# Designing a nanobody against a Pseudomonas NIPSNAP domain-containing protein

Target, a NIPSNAP domain-containing protein from Pseudomonas (possibly a single domain): MITCHVRYVIDPYQLTEFEAYAKAWLDIVERLGGTHHGYFLPSEGASNIAYCLFSFPSLADYESYRHIALTDPQSTALVESLVQKKFIVSYERSFLRPLLP

Starting nanobody, numbered sequentially along the chain: EVQLLESGGGEVQPGGSLRLSCAASGFTLSTYEMSWYRQAPGKQREWVSTILRDGSTLYAESVKGRFTISRDNAKNTLYLQMSSLRAEDTAVYYCATEVDRNGVLVPGLFAYWGQGTLVTVKP

Folding the sequences together gives this model.
């Protein structure tokens, strides 16, 4: 089991666009074989930083998911919106070993 | 405009070595994840290796210990050093990046691919 952690830097004028994007990915990751642990949106502190966590059985399963997502109609529509609006400025991705109950 | 140009493919005997290159233009290669994929005739495209933004490297189990991914930031070029090649490694090899053809970041997805370079390992 491996967990992907992502820290997003968001365009502060487009937080609503990021939220809609993130909400859709909750469903897509689950449908494509992952376990999504949620997005964590700005509340107090920095106004344009968000996090997400999701898991796959292995790194190979994660990479397969990424490949499948390229042709998935829901993900394709989200990518078009992202490319047009550019609401994600940058990101950092890490792979973690989960320690769960 | 973003471009990825793979080169270095060719015919090789089993146990041989090849170095693939992927010359990038239109973006700074070191600021994004870069990957190699391959597609054998009649099969689905499969992941081979990834180099992360921080320089960390990841490998599919089938190539671990035999292939080495690297980059030269001054030349804006990604490499795949392949050794101990087997017939099963015969495929078209593609490099891929997380920017689309216009240089827009698409986190987590490989939005642009090169045209590929053929590697043939003769039986």
């Amino acid at each position: 089991m491996i967990t992907c952690h992502v820290r997003y830097v968001i365009d502060p004028y487009q937080l609503t666009e990021f939220e809609a994007y993130a909400k859709a990915w909750l469903d897509i990751v689950e449908r494509l074989g992952g376990t999504h642990h949620g997005y964590f949106l700005p509340s107090e502190g920095a106004s344009n930083i968000a996090y997400c966590l999701f898991s796959f059985p292995s790194l190979a399963d994660y990479e397969s998911y990424r490949h499948i997502a390229l042709t998935d109609p829901q993900s394709t529509a989200l990518v078009e919106s992202l490319v047009q609006k550019k609401f994600i400025v940058s990101y950092e991705r890490s792979f973690l070993r989960p320690l769960l109950p | 405009e973003v471009q990825l140009l793979e080169s270095g493919g060719g015919e090789v005997q089993p146990g041989g070595s090849l170095r693939l290159s992927c010359a990038a233009s239109g973006f700074t290669l070191s600021t994004y994840e870069m990957s190699w994929y391959r597609q054998a005739p009649g099969k689905q495209r499969e992941w081979v290796s990834t180099i992360l933004r921080d320089g960390s490297t990841l490998y599919a189990e089938s190539v671990k210990g035999r292939f080495t991914i690297s980059r030269d930031n001054a030349k804006n070029t990604l490499y795949l050093q392949m050794s101990s090649l087997r017939a099963e490694d015969t495929a078209v090899y593609y490099c891929a990046t997380e920017v689309d053809r216009n240089g827009v970041l698409v986190p987590g997805l490989f939005a642009y691919w090169g045209q590929g370079t053929l590697v043939t390992v003769k039986p």

All structures and binding outcomes here are computational estimates, and none has been measured.

## Variant 1: Ser50, Thr104 and Ser110

Relative to the starting baseline, serine in place of the binder's Thr50, threonine in place of Val104 and serine in place of Phe110 leave predicted association about the same. Ser110 scarcely reaches target Arg66, on which Phe110 rests, and binder Glu98 loses its salt bridges. New contacts with target Leu82 and Tyr91 may compensate. The mutations are not kept.

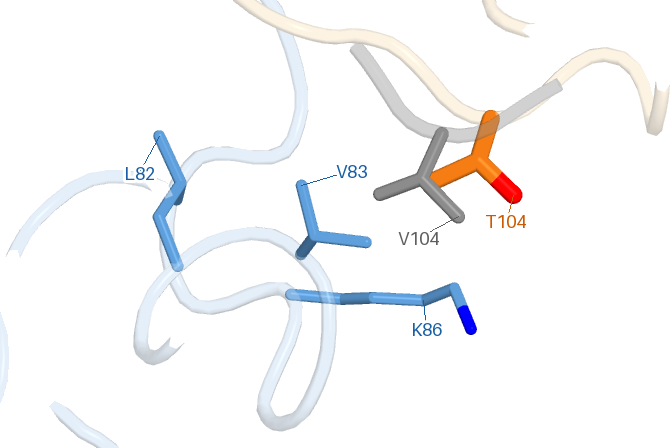
Threonine in place of Val104 beside target Val83 and Lys86, with the old side chain gray, the new one orange and target residues blue. The close-ups each come from a single predicted structure, whose polar contacts are dashed; a bond that most other predictions lack is treated as absent in the text.

## Variant 2: Phe33 and Phe109

With phenylalanine in place of both Glu33 and Leu109, the nanobody is expected to bind far worse. No reliable complex emerges. In the baseline, Glu33 in CDR1 pairs with target Arg66 and Arg93, so losing its charge is a plausible cause, though the mutations cannot be separated.

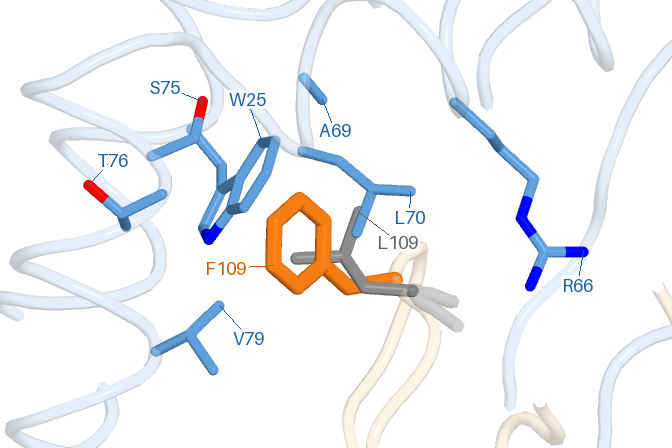
Phenylalanine in place of Leu109, with target Trp25, Leu70 and Val79.

## Variant 3: Phe52, Lys100 and Gln105

Predicted affinity falls sharply with phenylalanine in place of Leu52, lysine in place of Asp100 and glutamine in place of Leu105. The original residues lie against target Phe95, Val83 and the Ser90–Tyr91 pair, respectively. The variant's placement is too uncertain to show which mutation matters.

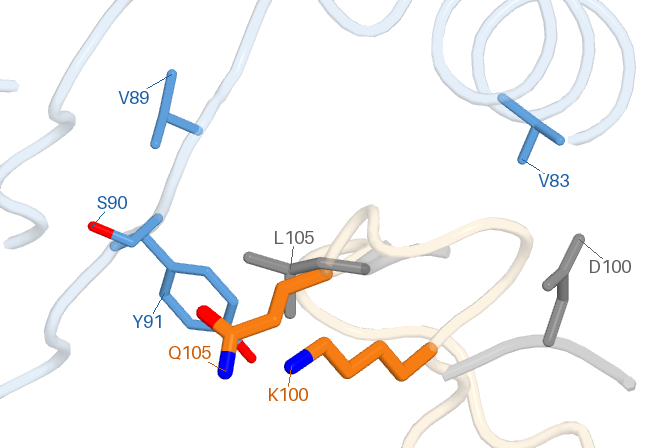
Glutamine in place of Leu105 and lysine in place of Asp100, with target Val83, Ser90 and Tyr91.

## Variant 4: Val52, Tyr105 and Phe106

This variant tries valine in place of Leu52, tyrosine in place of Leu105 and phenylalanine in place of Val106; modelled binding drops steeply. Larger rings in CDR3 might crowd target Tyr91 and Val79, which Leu105 and Val106 touch, but no dependable structure supports that inference.

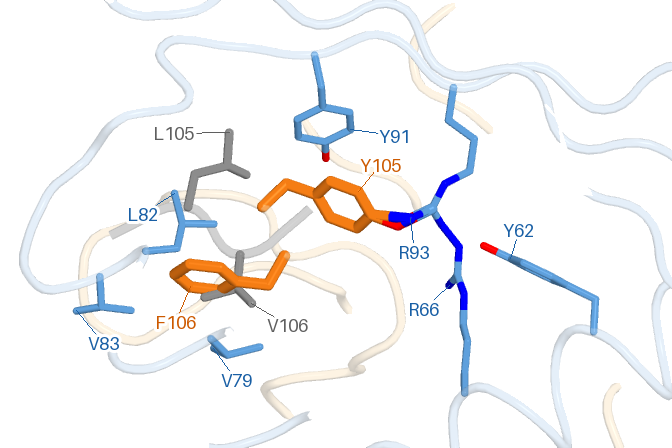
Tyrosine in place of Leu105 and phenylalanine in place of Val106, with target Val79, Val83 and Tyr91.

## Variant 5: Trp33 and Trp53

Here it is tryptophan in place of both Glu33 and Arg53, and predicted binding worsens. Tryptophan cannot reproduce Glu33's salt bridges, and Arg53's hydrogen bond to the backbone of target Tyr91 may also be lost. The new contacts cannot be assigned with confidence.

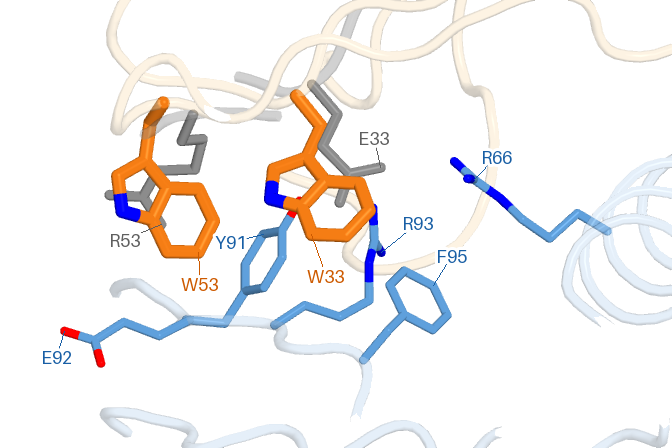
Tryptophan in place of Glu33 and Arg53, with target Arg66, Tyr91 and Arg93.

## Variant 6: Trp110

Relative to the baseline, tryptophan in place of Phe110 strengthens the predicted association. This CDR3 position still lies against target Arg66 and now also hydrogen-bonds to target Glu63. The indole offers both a broad aromatic face and an NH donor that phenylalanine lacks, which probably explains the gain. This variant becomes the baseline.

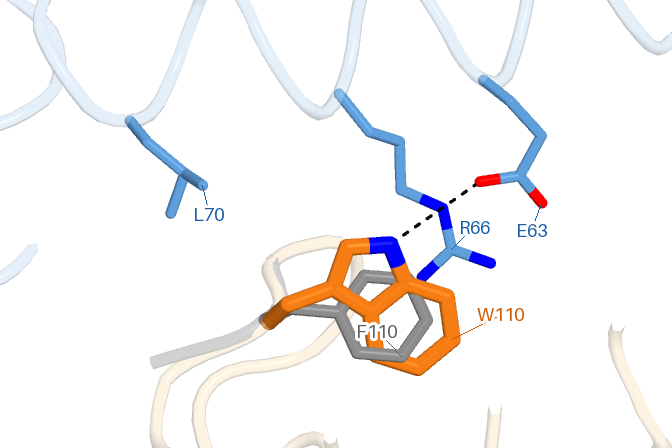
Tryptophan in place of Phe110, with target Glu63, Arg66 and Leu70.

## Variant 7: Trp52 and Phe58

With tryptophan in place of Leu52 and phenylalanine in place of Leu58, the nanobody is predicted to bind far worse. Both CDR2 leucines meet target Phe95, and Leu58 also touches target Leu59. Tryptophan may be too bulky here, although the variant yields no trustworthy complex to inspect.

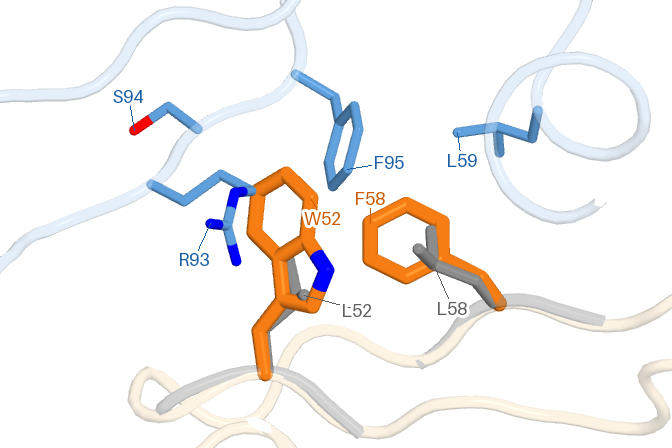
Tryptophan in place of Leu52 and phenylalanine in place of Leu58, overlaid on the baseline pose near target Leu59 and Phe95.

## Variant 8: Phe109

Computed affinity is roughly maintained with phenylalanine in place of Leu109. This CDR3 side chain leaves target Trp25 for the target's helical residues Ala69, Leu70 and Val79, apparently an even trade of hydrophobic surfaces. The baseline keeps leucine.

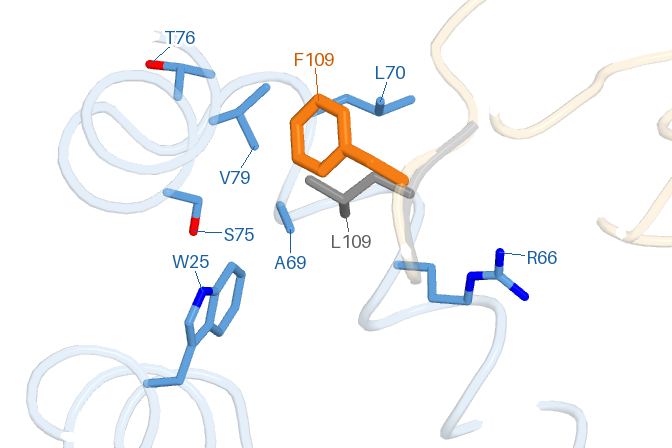
Phenylalanine in place of Leu109, with target Trp25, Ala69, Leu70 and Val79.

## Variant 9: Ala108

This variant tries alanine in place of Gly108; modelled binding drops. The backbone hydrogen bond from this CDR3 position to target Arg66 survives, and binder Leu109 gains contact with target Ala69. The contacts do not explain the loss.

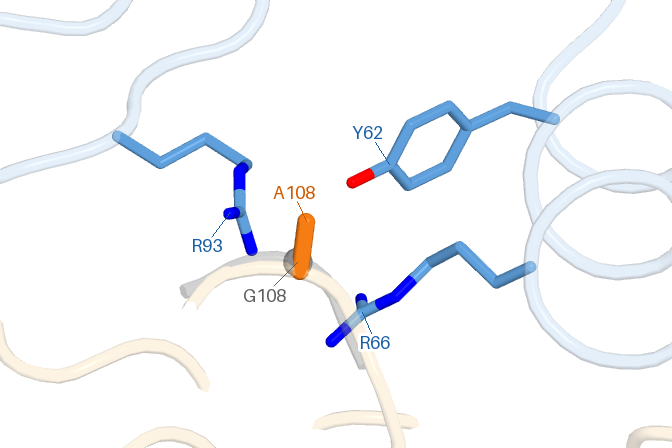
Alanine in place of Gly108, with target Tyr62, Arg66 and Arg93.

## Variant 10: Trp106 and Glu109

Here it is tryptophan in place of Val106 with glutamate in place of Leu109, and predicted binding worsens greatly. The original side chains touch target Val79 and Trp25, respectively. Extra bulk or a charge may suit these nonpolar surfaces poorly, but the binding geometry is unresolved.

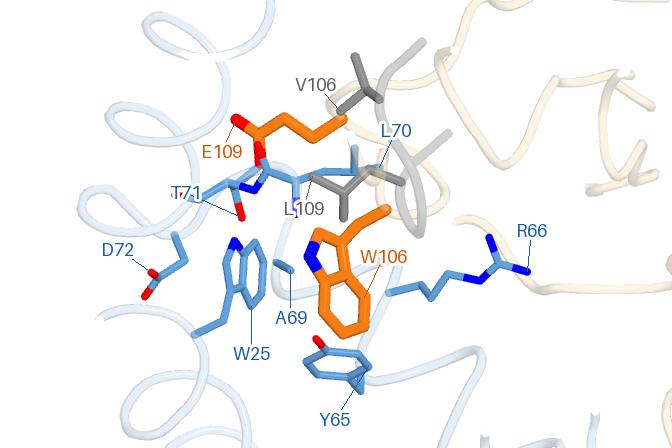
Tryptophan in place of Val106 and glutamate in place of Leu109, overlaid on the baseline pose near target Trp25, Ala69 and Leu70.

## Variant 11: Lys50

Relative to the baseline, lysine in place of Thr50 weakens the predicted association. Threonine, in CDR2, hydrogen-bonds to target Glu63. Lysine forms a salt bridge there and touches target Phe95, but also brings its positive charge close to target Arg66. Repulsion probably outweighs the gain: a salt bridge must be judged together with its neighbors.

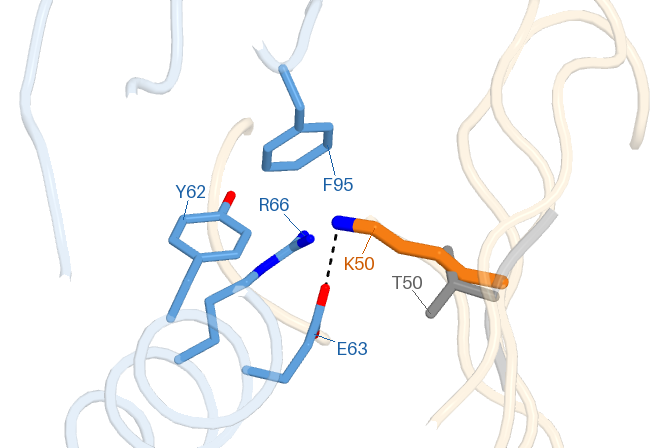
Lysine in place of Thr50, with target Glu63, Arg66 and Phe95.

## Variant 12: Tyr58, Pro105 and Ala108

With tyrosine in place of Leu58, proline in place of Leu105 and alanine in place of Gly108, the nanobody is expected to bind far better. Tyr58 preserves the packing against target Leu59 and Phe95 and adds a hydrogen bond to target Glu63. Pro105 stays on target Tyr91, Ala108 meets target Trp25, and the backbone of binder Pro107 gains a hydrogen bond to target Arg93.

Since Ala108 alone is unfavorable, proline may shape the loop to accommodate it, but no single mutation can take the credit. All three enter the baseline.

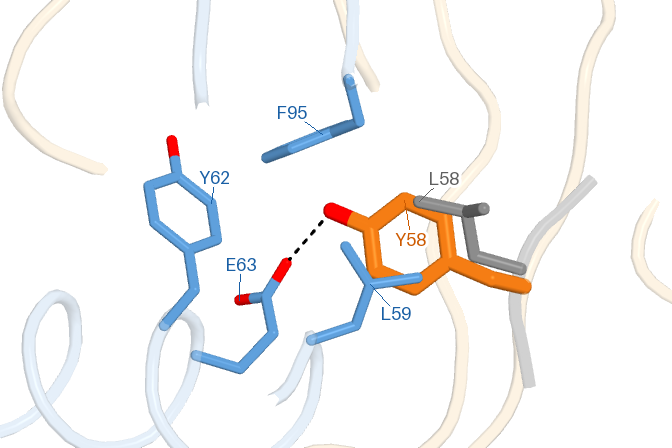
Tyrosine in place of Leu58, with target Leu59, Glu63 and Phe95.

## Variant 13: Asp33 and Phe109

Predicted affinity increases with aspartate in place of Glu33 and phenylalanine in place of Leu109. The shorter acid keeps the salt bridge to target Arg93. The ring retains leucine's contacts with target Ala69, Leu70 and Val79 and extends to Ser75 and Thr76. Because Phe109 is neutral in variant 8, the gain may depend on Asp33 or on the altered loop. Both mutations join the baseline.

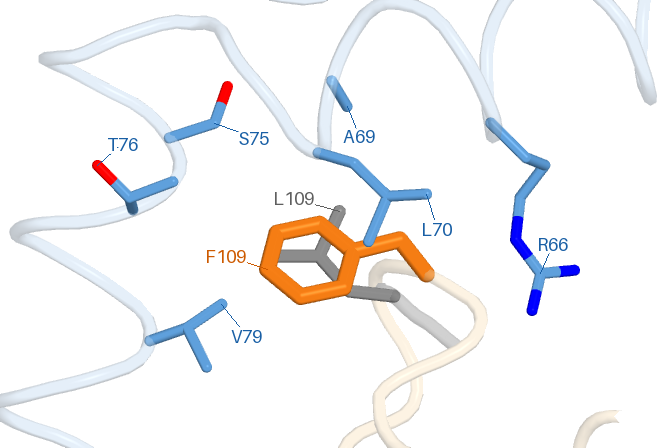
Phenylalanine in place of Leu109, with target Ala69, Leu70, Ser75, Thr76 and Val79.

## Variant 14: Gln110

This variant tries glutamine in place of Trp110; modelled binding drops sharply. The hydrogen bond to target Glu63 and the packing against target Arg66 both vanish, glutamine only grazes target Leu70, and the nanobody shifts. A hydrogen-bond donor without the aromatic face appears insufficient.

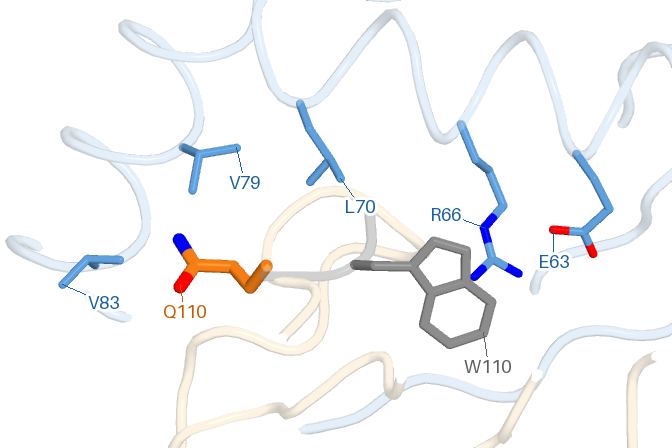
Glutamine in place of Trp110, with target Glu63, Arg66 and Leu70.

## Variant 15: Ile105

Here it is isoleucine in place of Pro105, and predicted binding worsens. Isoleucine touches target Ile88 and Ser90 as well as Tyr91, yet binder Asp100 loses target Val83 and binder Phe109 loses target Ser75. Proline's restraint of the loop may matter more than extra local packing.

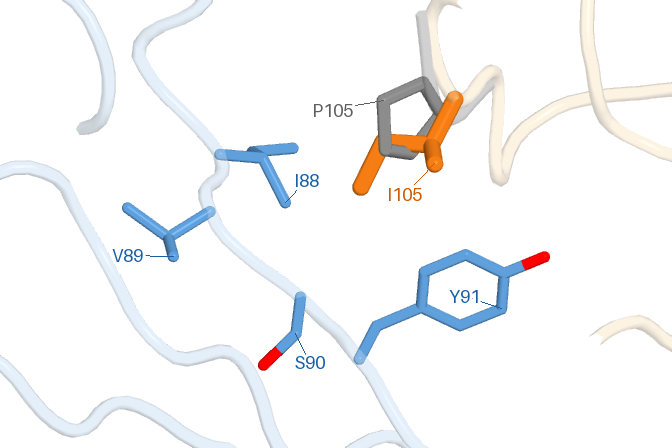
Isoleucine in place of Pro105, with target Ile88, Ser90 and Tyr91.

## Variant 16: Ala32, His58 and Gln110

Relative to the baseline, alanine in place of Tyr32, histidine in place of Tyr58 and glutamine in place of Trp110 greatly weaken the predicted association. No convincing complex results. Tyr32 normally rests on target Tyr91, while Tyr58 and Trp110 bond to target Glu63. Gln110 alone is very damaging, so the cost of the other two is unknown.

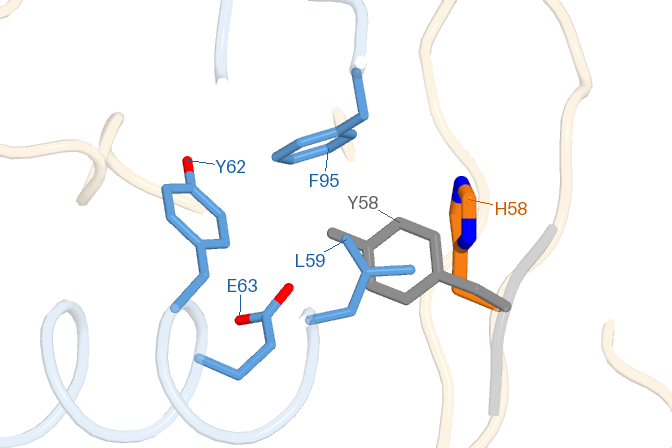
Histidine in place of Tyr58, overlaid on the baseline pose near target Leu59, Glu63 and Phe95.

## Variant 17: Gln98, Met100 and Ile109

With glutamine in place of Glu98, methionine in place of Asp100 and isoleucine in place of Phe109, the nanobody is predicted to bind far worse. Neutral glutamine cannot replace Glu98's salt bridges to target Arg66 and Arg93. That is a plausible cause, but packing around target Val79 and Val83 may suffer too, and the variant's placement is uncertain.

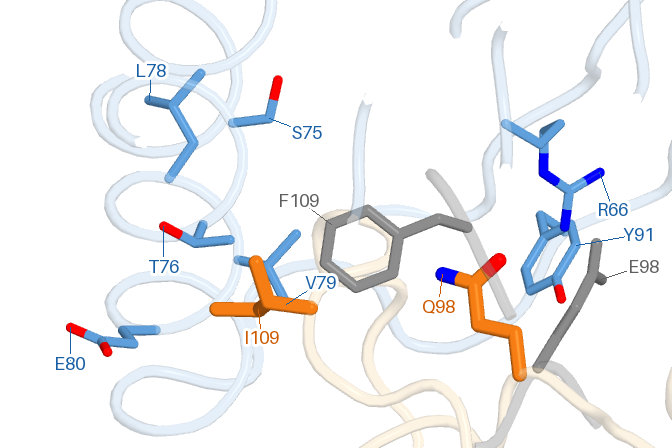
Isoleucine in place of Phe109 and glutamine in place of Glu98, overlaid on the baseline pose near target Arg66, Val79 and Tyr91.

## Variant 18: Met105, Asp108 and Met110

Computed affinity decreases greatly with methionine in place of both Pro105 and Trp110 and aspartate in place of Ala108. Met110 still touches target Arg66 but loses the bond to Glu63. Asp108 hydrogen-bonds to target Tyr8 and Tyr21, perhaps too little to repay burying a charge beside target Trp25. Met105 spreads along target Val89 to Tyr91 but lacks proline's rigidity. Any of these could contribute.

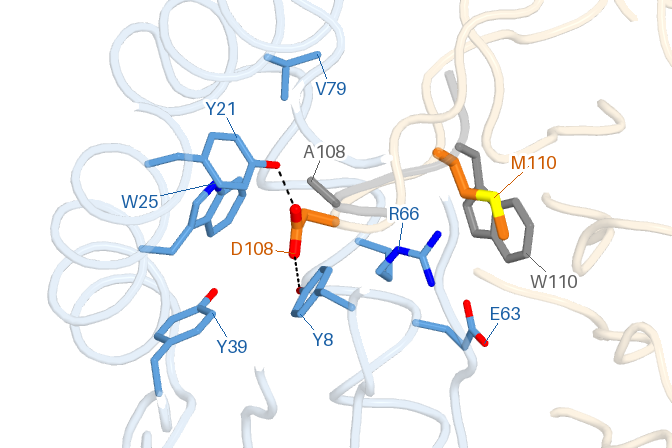
Aspartate in place of Ala108 and methionine in place of Trp110, with target Tyr8, Tyr21, Trp25, Glu63 and Arg66.

## Variant 19: Ala106 and Tyr109

This variant tries alanine in place of Val106 and tyrosine in place of Phe109; modelled binding drops steeply. Ala106 loses target Val79, and Tyr109 abandons phenylalanine's patch for target Arg66. The nanobody shifts, breaking its Tyr58 hydrogen bond to target Glu63. Either lost hydrophobic bulk or the added hydroxyl could unseat the loop.

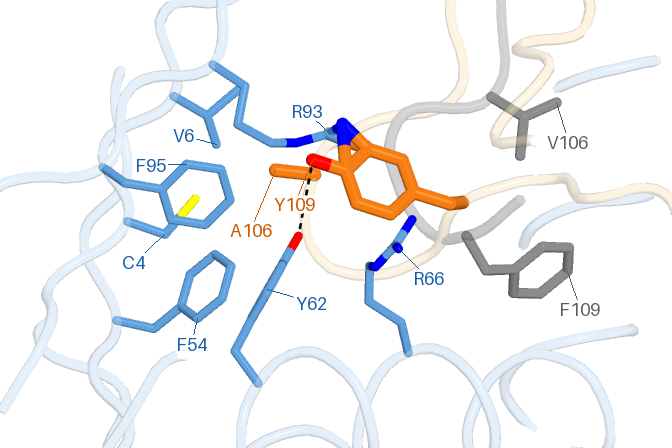
Tyrosine in place of Phe109 and alanine in place of Val106, with target Tyr62, Arg66 and Arg93.

## The resulting design and the target's preferences

The best design is variant 13, predicted to bind far better than the starting nanobody. It carries Asp33, Tyr58, Pro105, Ala108, Phe109 and Trp110.

Its sequence: EVQLLESGGGEVQPGGSLRLSCAASGFTLSTYDMSWYRQAPGKQREWVSTILRDGSTYYAESVKGRFTISRDNAKNTLYLQMSSLRAEDTAVYYCATEVDRNGVPVPAFWAYWGQGTLVTVKP

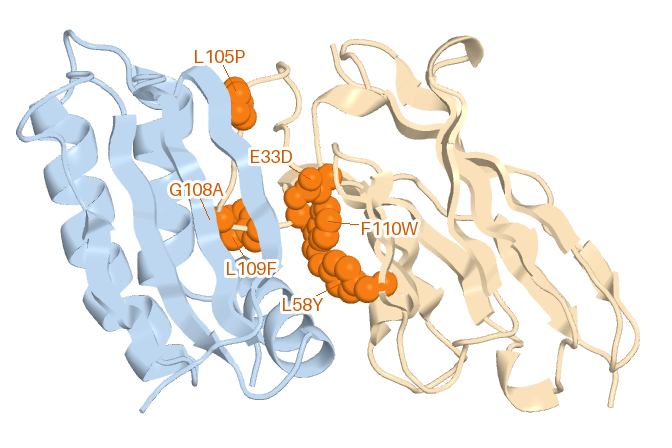
The whole final complex, with the target pale blue, the binder pale orange and side chains that differ from the start as orange spheres.

The predictions favor acidic side chains at binder positions 33 and 98, facing the target's Arg66 and Arg93 pair. Around target Glu63 they favor neutral hydrogen-bond donors: binder Thr50, Tyr58 and Trp110. The two aromatics combine that bond with packing, and Trp110 has the clearest support from single mutations.

In CDR3, the predictions favor proline at 105 against target Tyr91, with valine at 106 and phenylalanine or leucine at 109 against the target's helices. Alanine at binder position 108 depends on context, being unfavorable alone yet present in the best design.

They disfavor a positive charge near target Arg66 and the loss of binder Trp110's ring or Pro105's constraint. Less certainly, since these mutations come only in combinations, they argue against removing the binder's acids, replacing its Leu52, resizing its Val106, or putting charged or polar groups at its positions 108 and 109.